# Recognition of a bacterial UPF0235 protein by an antibody Fv

The target is A2V45_07930, a small bacterial protein of the UPF0235 family. The site centers on the end of a helix and the loop that follows it, flanked by strands, and offers a mixture of charged and nonpolar side chains.

Target sequence: MKGEGEARKKLLTVRVHPGSRKAKVEKLGEGEYRVHVLAPPEKGEANREVVAALADHFGLPPSRLRIVRGERSRIKLVALEPRG

Starting Fv: VH: QVQLQQSDAELVKPGASVKISCKASGYTFTLLSMHWAKQKPEQGLEWIGYIKQLDGDTKYNEKFKGKATLTADKSSSTAYMQLNSLTSEDSAVYFCKRSGDEHWGQGTTLTVSS VL: DIQMTQSPASLSVSVGETVTITCRASENDLLGVAWYQQKQGKSPQLLVYAADFLADGVPSRFSGSGSGTQYSLKINSLQSEDFGSYYCQHTTESPRTFGGGTRLEIK

Numbering runs sequentially along each chain and follows no antibody scheme. Binder residues are marked VH or VL, and unmarked residues belong to the target. All structures and binding effects here are model predictions, and experiments might show otherwise. Each design is made from, and compared with, the best so far, called the parent.

Design 1. The mutation VL T92E replaces a CDR-L3 threonine that rests against target F58. It is predicted to boost binding, and this design becomes the parent. The glutamate lies against the same ring, so the contacts leave the gain unexplained, although an acid may suit a surface with lysines nearby.

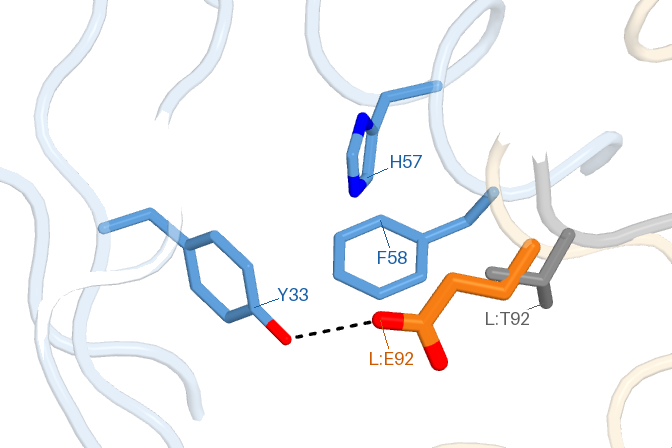
VL T92E beside target Y33, H57 and F58, with the old side chain gray, the new one orange and target residues blue, as in all close-ups. The close-ups each come from a single predicted structure, whose polar contacts are dashed; the discussion ignores those that don't recur across predictions.

Design 2. VH G100V adds a side chain in CDR-H3, where the glycine only grazes A55 and the loop from G59 to P62. Predicted affinity is essentially unchanged, and the parent stays. The valine packs against G59 and L60, but the pose shifts: VL gains contacts with L12, G31 and K27, while VH loses others with L38, A52 and D56. These changes may cancel.

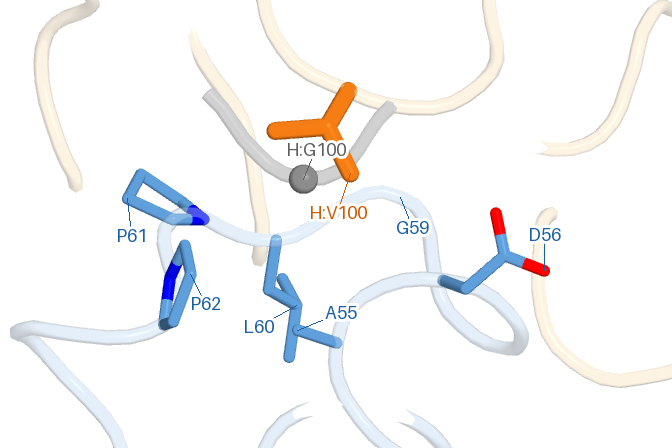
VH G100V with target A55, D56 and G59 to P62.

Design 3. VL Y49E alters a framework tyrosine that touches L60, P61, R64 and L80 and hydrogen-bonds to R64 and the E81 backbone. The design is expected to be a weaker binder and is set aside. The glutamate forms a salt bridge with R64 but gives up P61, L80 and E81, and VL D56 loses its own bridge to R64. One ion pair seems a poor exchange for a ring that both covers nonpolar surface and makes hydrogen bonds.

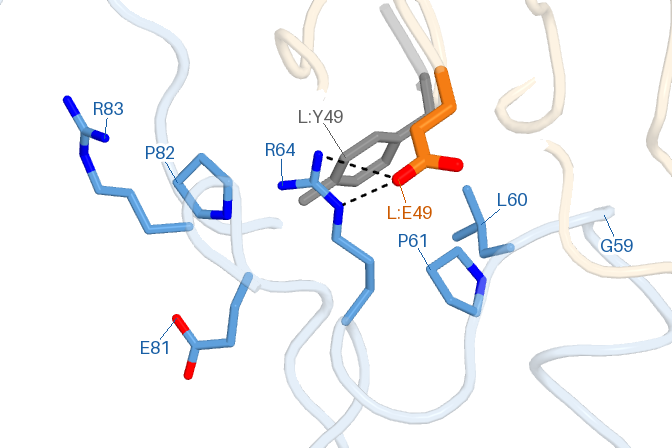
VL Y49E with target G59 to P61, R64 and E81 to R83.

Design 4. VH D55E changes a CDR-H2 residue lying against K22, and VH S99M changes a CDR-H3 serine that hydrogen-bonds to both the side chain and backbone of target D56. Together they are predicted to diminish binding, and neither is kept. The glutamate reaches the A23 backbone, while the methionine touches D56 and G59 without hydrogen bonding. Losing the serine hydroxyl is a plausible cause, but the two effects cannot be separated.

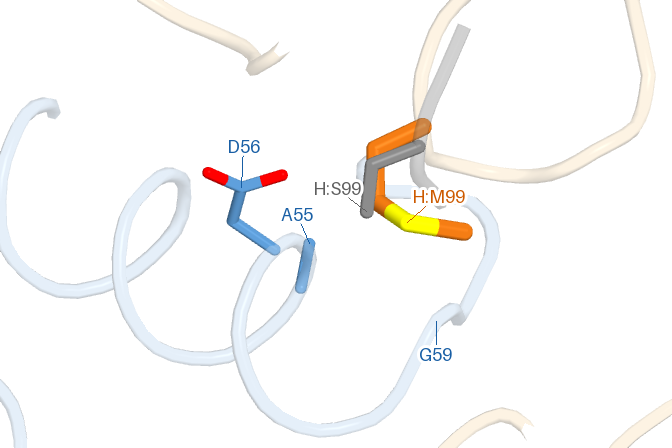
VH S99M with target A55, D56 and G59.

Design 5. In CDR-H3, VH D101I replaces an aspartate that sits at the fringe of L60, P61 and P62. Predicted affinity is lower, so the parent stands. The isoleucine merely brushes P62, and VH contacts with L38, A52 and D56 lapse elsewhere. It appears to add nonpolar bulk without finding a surface to cover.

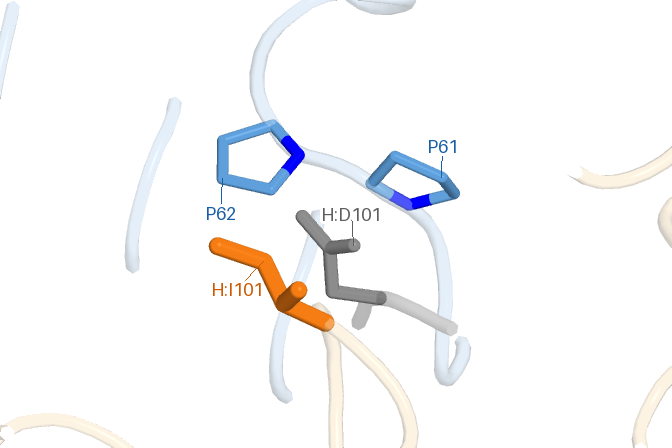
VH D101I with target P61 and P62.

Design 6. VL S94Y and VL R96F place two aromatic rings in CDR-L3. The serine has no lasting target contact, whereas the arginine hydrogen-bonds to the backbone of target D56. The pair is predicted to diminish binding greatly and is discarded. No reliable pose emerges, so new contacts cannot be described. Carbonyls at the end of a helix welcome donors such as arginine, a role phenylalanine cannot fill, but either mutation could contribute.

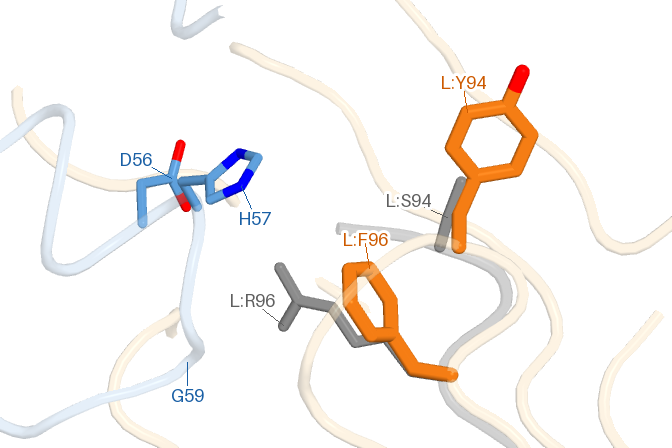
VL R96F and VL S94Y, laid onto the parent's pose, with target D56, H57 and G59.

Design 7. VH D101F replaces the aspartate at the edge of L60 to P62, and VL Y49H replaces the tyrosine that spans L60, P61, R64, L80 and E81. A weaker binder is expected, and the parent is retained. The phenylalanine packs on P61 and P62. The histidine keeps L60, P61 and a hydrogen bond to R64, but misses L80 and E81. That shorter reach echoes design 3, although the loss cannot be assigned to one mutation.

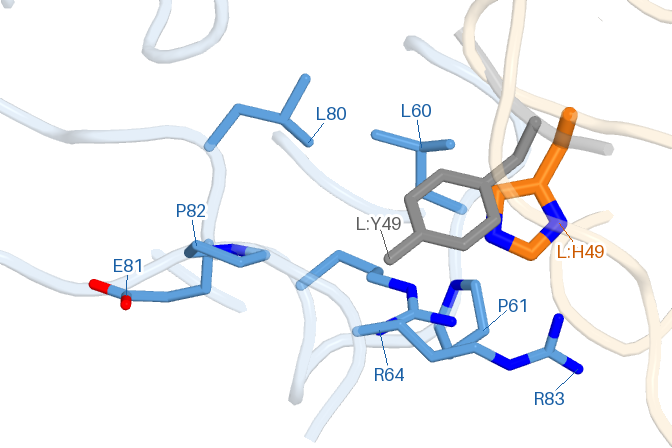
VL Y49H with target L60, P61, R64 and L80 to R83.

Design 8. VH D101L changes the same loosely placed aspartate, while VL F53R changes a CDR-L2 phenylalanine lying against R8, K10 and L80 to P82. Predicted affinity is higher, and both mutations pass into the new parent. The leucine packs on P61. The arginine lies along L80, P82 and R83 and hydrogen-bonds to the E81 backbone, despite approaching the like charge of K10. Either new interaction could help, and neither mutation is tested alone. Since isoleucine at VH 101 lowers predicted affinity, any benefit from leucine probably depends on shape as well as hydrophobicity.

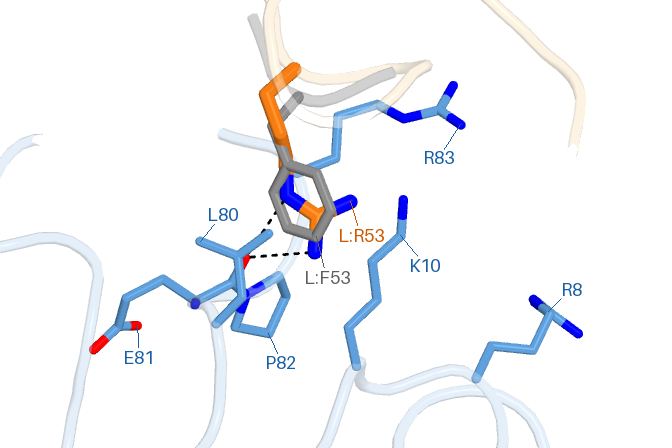
VL F53R with target R8, K10 and L80 to R83.

Design 9. VH G100V is made in the new parent, where the glycine is in only faint contact with G59 and L60. The mutation is predicted to leave binding about the same and is not adopted. The valine packs on F58 and G59, but neighboring VH L101 trades P61 for G59, and VH D57 loses a salt bridge with K22. As in design 2, added bulk seems to redistribute contacts without net benefit.

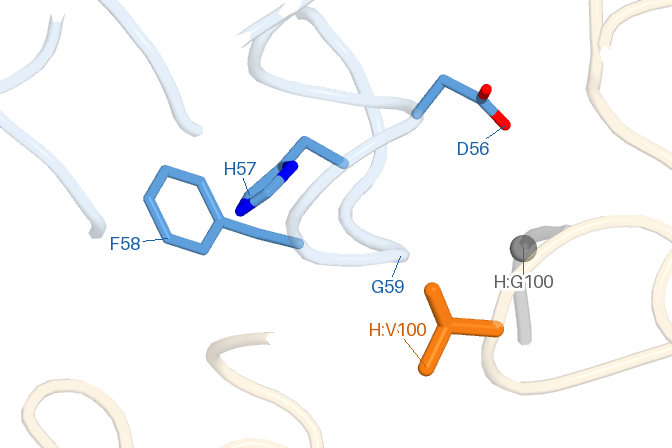
VH G100V, with the parent laid onto the new pose, beside target D56 to G59.

Design 10. VH D55T replaces the aspartate touching K22, and VL E92M replaces a glutamate that by now has several partners. It forms a salt bridge with K27, hydrogen-bonds to Y33, binds H57 through its backbone and packs on F58. This design is expected to be a weaker binder, and both mutations are dropped. The threonine makes no consistent contact, and the methionine retains only F58. Loss of the glutamate's polar network is a likely cause, though the threonine may share responsibility.

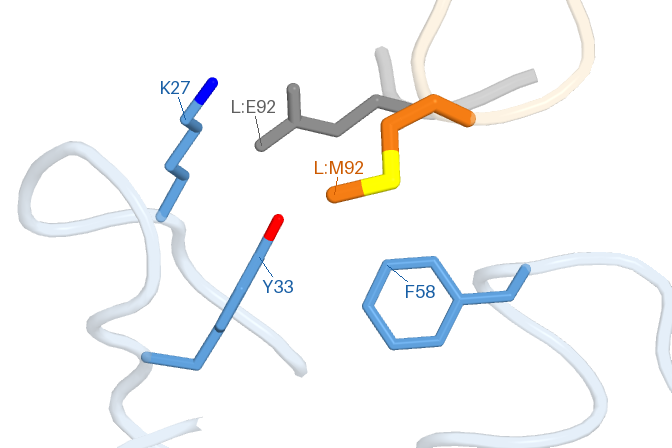
VL E92M with target K27, Y33 and F58.

Design 11. VL L30F enlarges a CDR-L1 leucine nestled against L12, G31, Y33 and F58. Predicted affinity falls, leaving the parent in place. The phenylalanine touches L12, E30 and G31 but neither aromatic residue, and the backbone bond from VL E92 to H57 disappears. The rigid ring may fit this patch less well than leucine does.

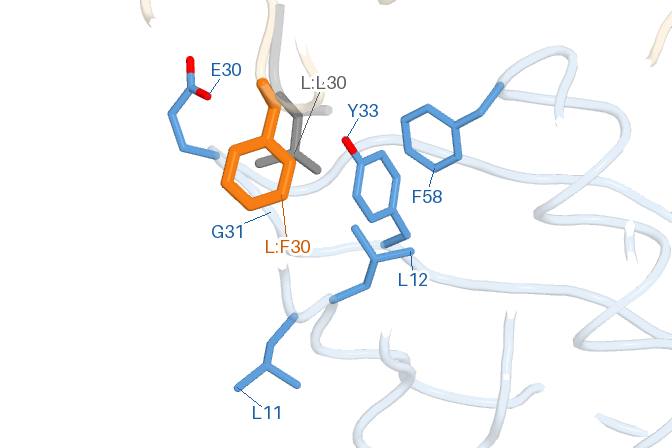
VL L30F with target L11, L12, E30, G31, Y33 and F58.

Design 12. VL E93D shortens a CDR-L3 acid that rests on K27 and hydrogen-bonds to H57. The result is expected to be a stronger binder and becomes the parent. The aspartate keeps both interactions. Elsewhere, VL D52 gains contact with A7 and VL R53 bonds to the L80 backbone, while VL L30 leaves Y33 and F58. The shorter side chain may hold the same partners with less loss of flexibility, but its contacts do not establish the reason.

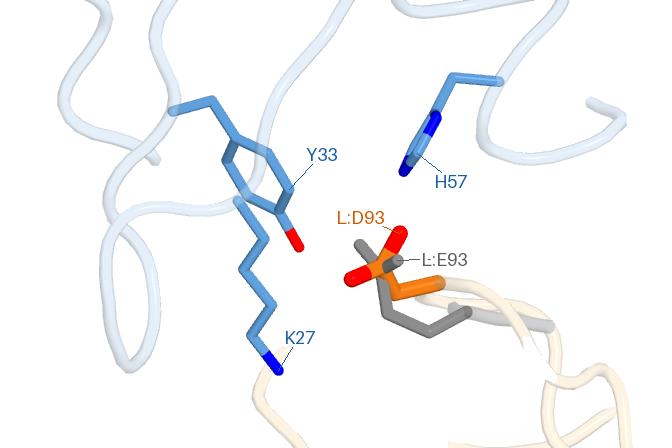
VL E93D with target K27, Y33 and H57.

Design 13. VH S99K puts a long cation in place of the serine that bonds to the side chain and backbone of target D56. Predicted affinity is far lower, and the serine stays. Despite its complementary charge, the lysine only packs on D56 and G59, forming no salt bridge. The pose shifts, and VL L31 loses its backbone bond to K10. Methionine in design 4 also loses the serine's bonds, which suggests that the position needs a small donor and has little room for a long chain.

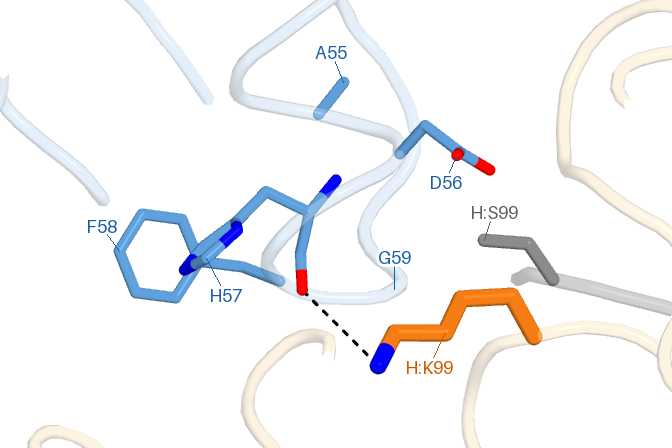
VH S99K with target A55 to G59.

Design 14. VL S94Y, on its own, replaces the CDR-L3 serine that has no stable partner on the target. It is predicted to diminish binding and is not carried forward. The tyrosine reaches H57, but contacts from CDR-L1 and CDR-L2 to G31, K10 and A7 are lost, perhaps because the ring nudges VL out of position. The more severe result in design 6 hints at an added cost from VL R96F, although the parents differ.

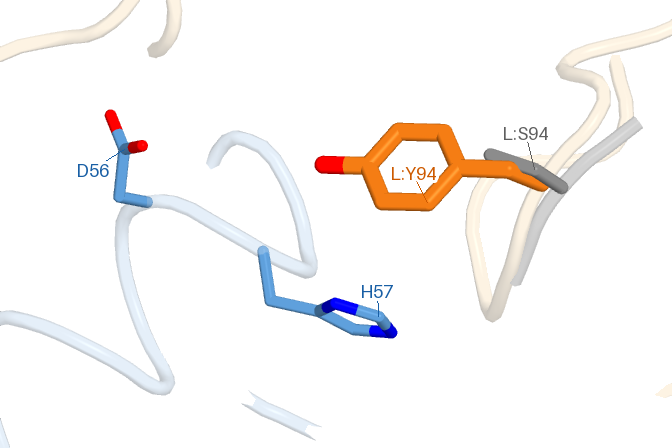
VL S94Y with target D56 and H57.

Design 15. VL T91I changes a CDR-L3 threonine that only skims H57 and F58. A much weaker binder is expected, and the parent is unchanged. The isoleucine still hardly meets F58, while contacts from other VL residues to K10 and A7 disappear. Its own contacts do not account for so large an effect. The threonine hydrogen-bonds to the F58 backbone in the starting design, and its small size or hydroxyl may help seat the loop.

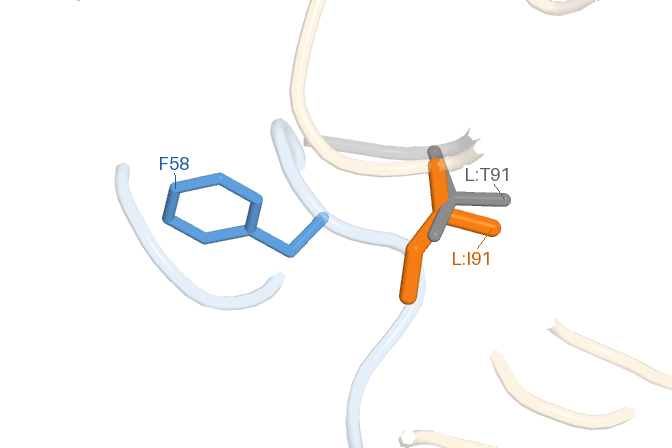
VL T91I with target F58.

Design 16. VL R53Q removes the charge from a residue that sits close to K10, packs on A7 and L80, and hydrogen-bonds to the backbones of R8, L80 and E81. Predicted affinity is much the same, so the arginine is kept. The glutamine bonds to the R83 backbone instead. Relief of repulsion from K10 may offset the lost contacts, and a positive charge seems unnecessary here.

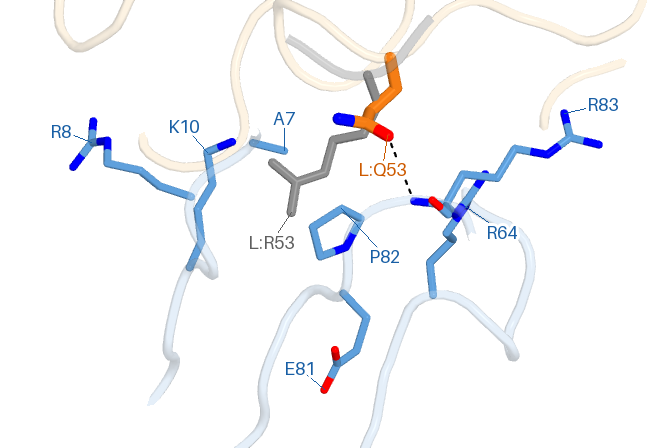
VL R53Q with target A7, R8, K10, R64 and E81 to R83.

The best design overall is design 12, which carries VH D101L with VL F53R, T92E and E93D. Its interface is modelled with confidence, and its predicted affinity is far higher than that of the starting Fv.

Final Fv: VH: QVQLQQSDAELVKPGASVKISCKASGYTFTLLSMHWAKQKPEQGLEWIGYIKQLDGDTKYNEKFKGKATLTADKSSSTAYMQLNSLTSEDSAVYFCKRSGLEHWGQGTTLTVSS VL: DIQMTQSPASLSVSVGETVTITCRASENDLLGVAWYQQKQGKSPQLLVYAADRLADGVPSRFSGSGSGTQYSLKINSLQSEDFGSYYCQHTEDSPRTFGGGTRLEIK

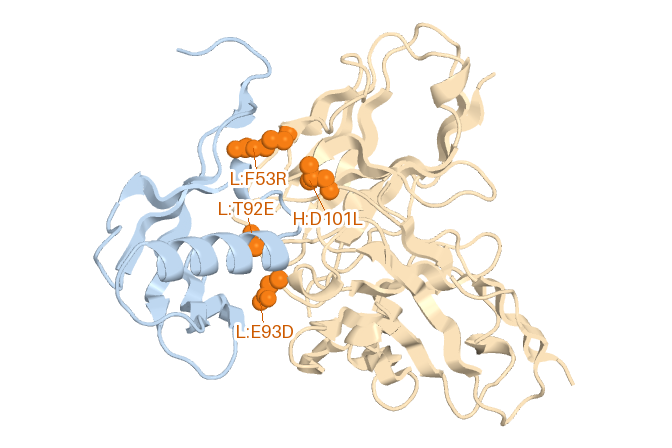
The final complex, with the target pale blue, the binder pale orange and side chains that differ from the start shown as orange spheres.

The predictions favor a binder that meets the end of the target helix with well-placed hydrogen bonds. VH S33 and VH S99 supply small hydroxyls to D56, and VL R96 bonds to the H57 backbone. Beside them, K27, Y33 and H57 suit acidic partners, with glutamate at VL 92 and the shorter aspartate at VL 93. At the periphery, VH D57 pairs with K22.

The nonpolar patches appear to reward fit over size. VL L31 covers L12 and F58, leucine is preferred to phenylalanine at VL 30, and VH L101 and VL Y49 lie against the L60 loop, with the tyrosine also bonding to R64. At VL 53, either arginine or glutamine can bond to backbone near the target's C-terminus.

The predictions argue against long side chains at VH 99, added bulk at VL 91 or VL 94, isoleucine at VH 101 and loss of the tyrosine at VL 49. Valine at VH 100 offers no predicted advantage. Throughout, a new contact or a complementary charge counts for little if it disturbs the interactions already holding the Fv in place.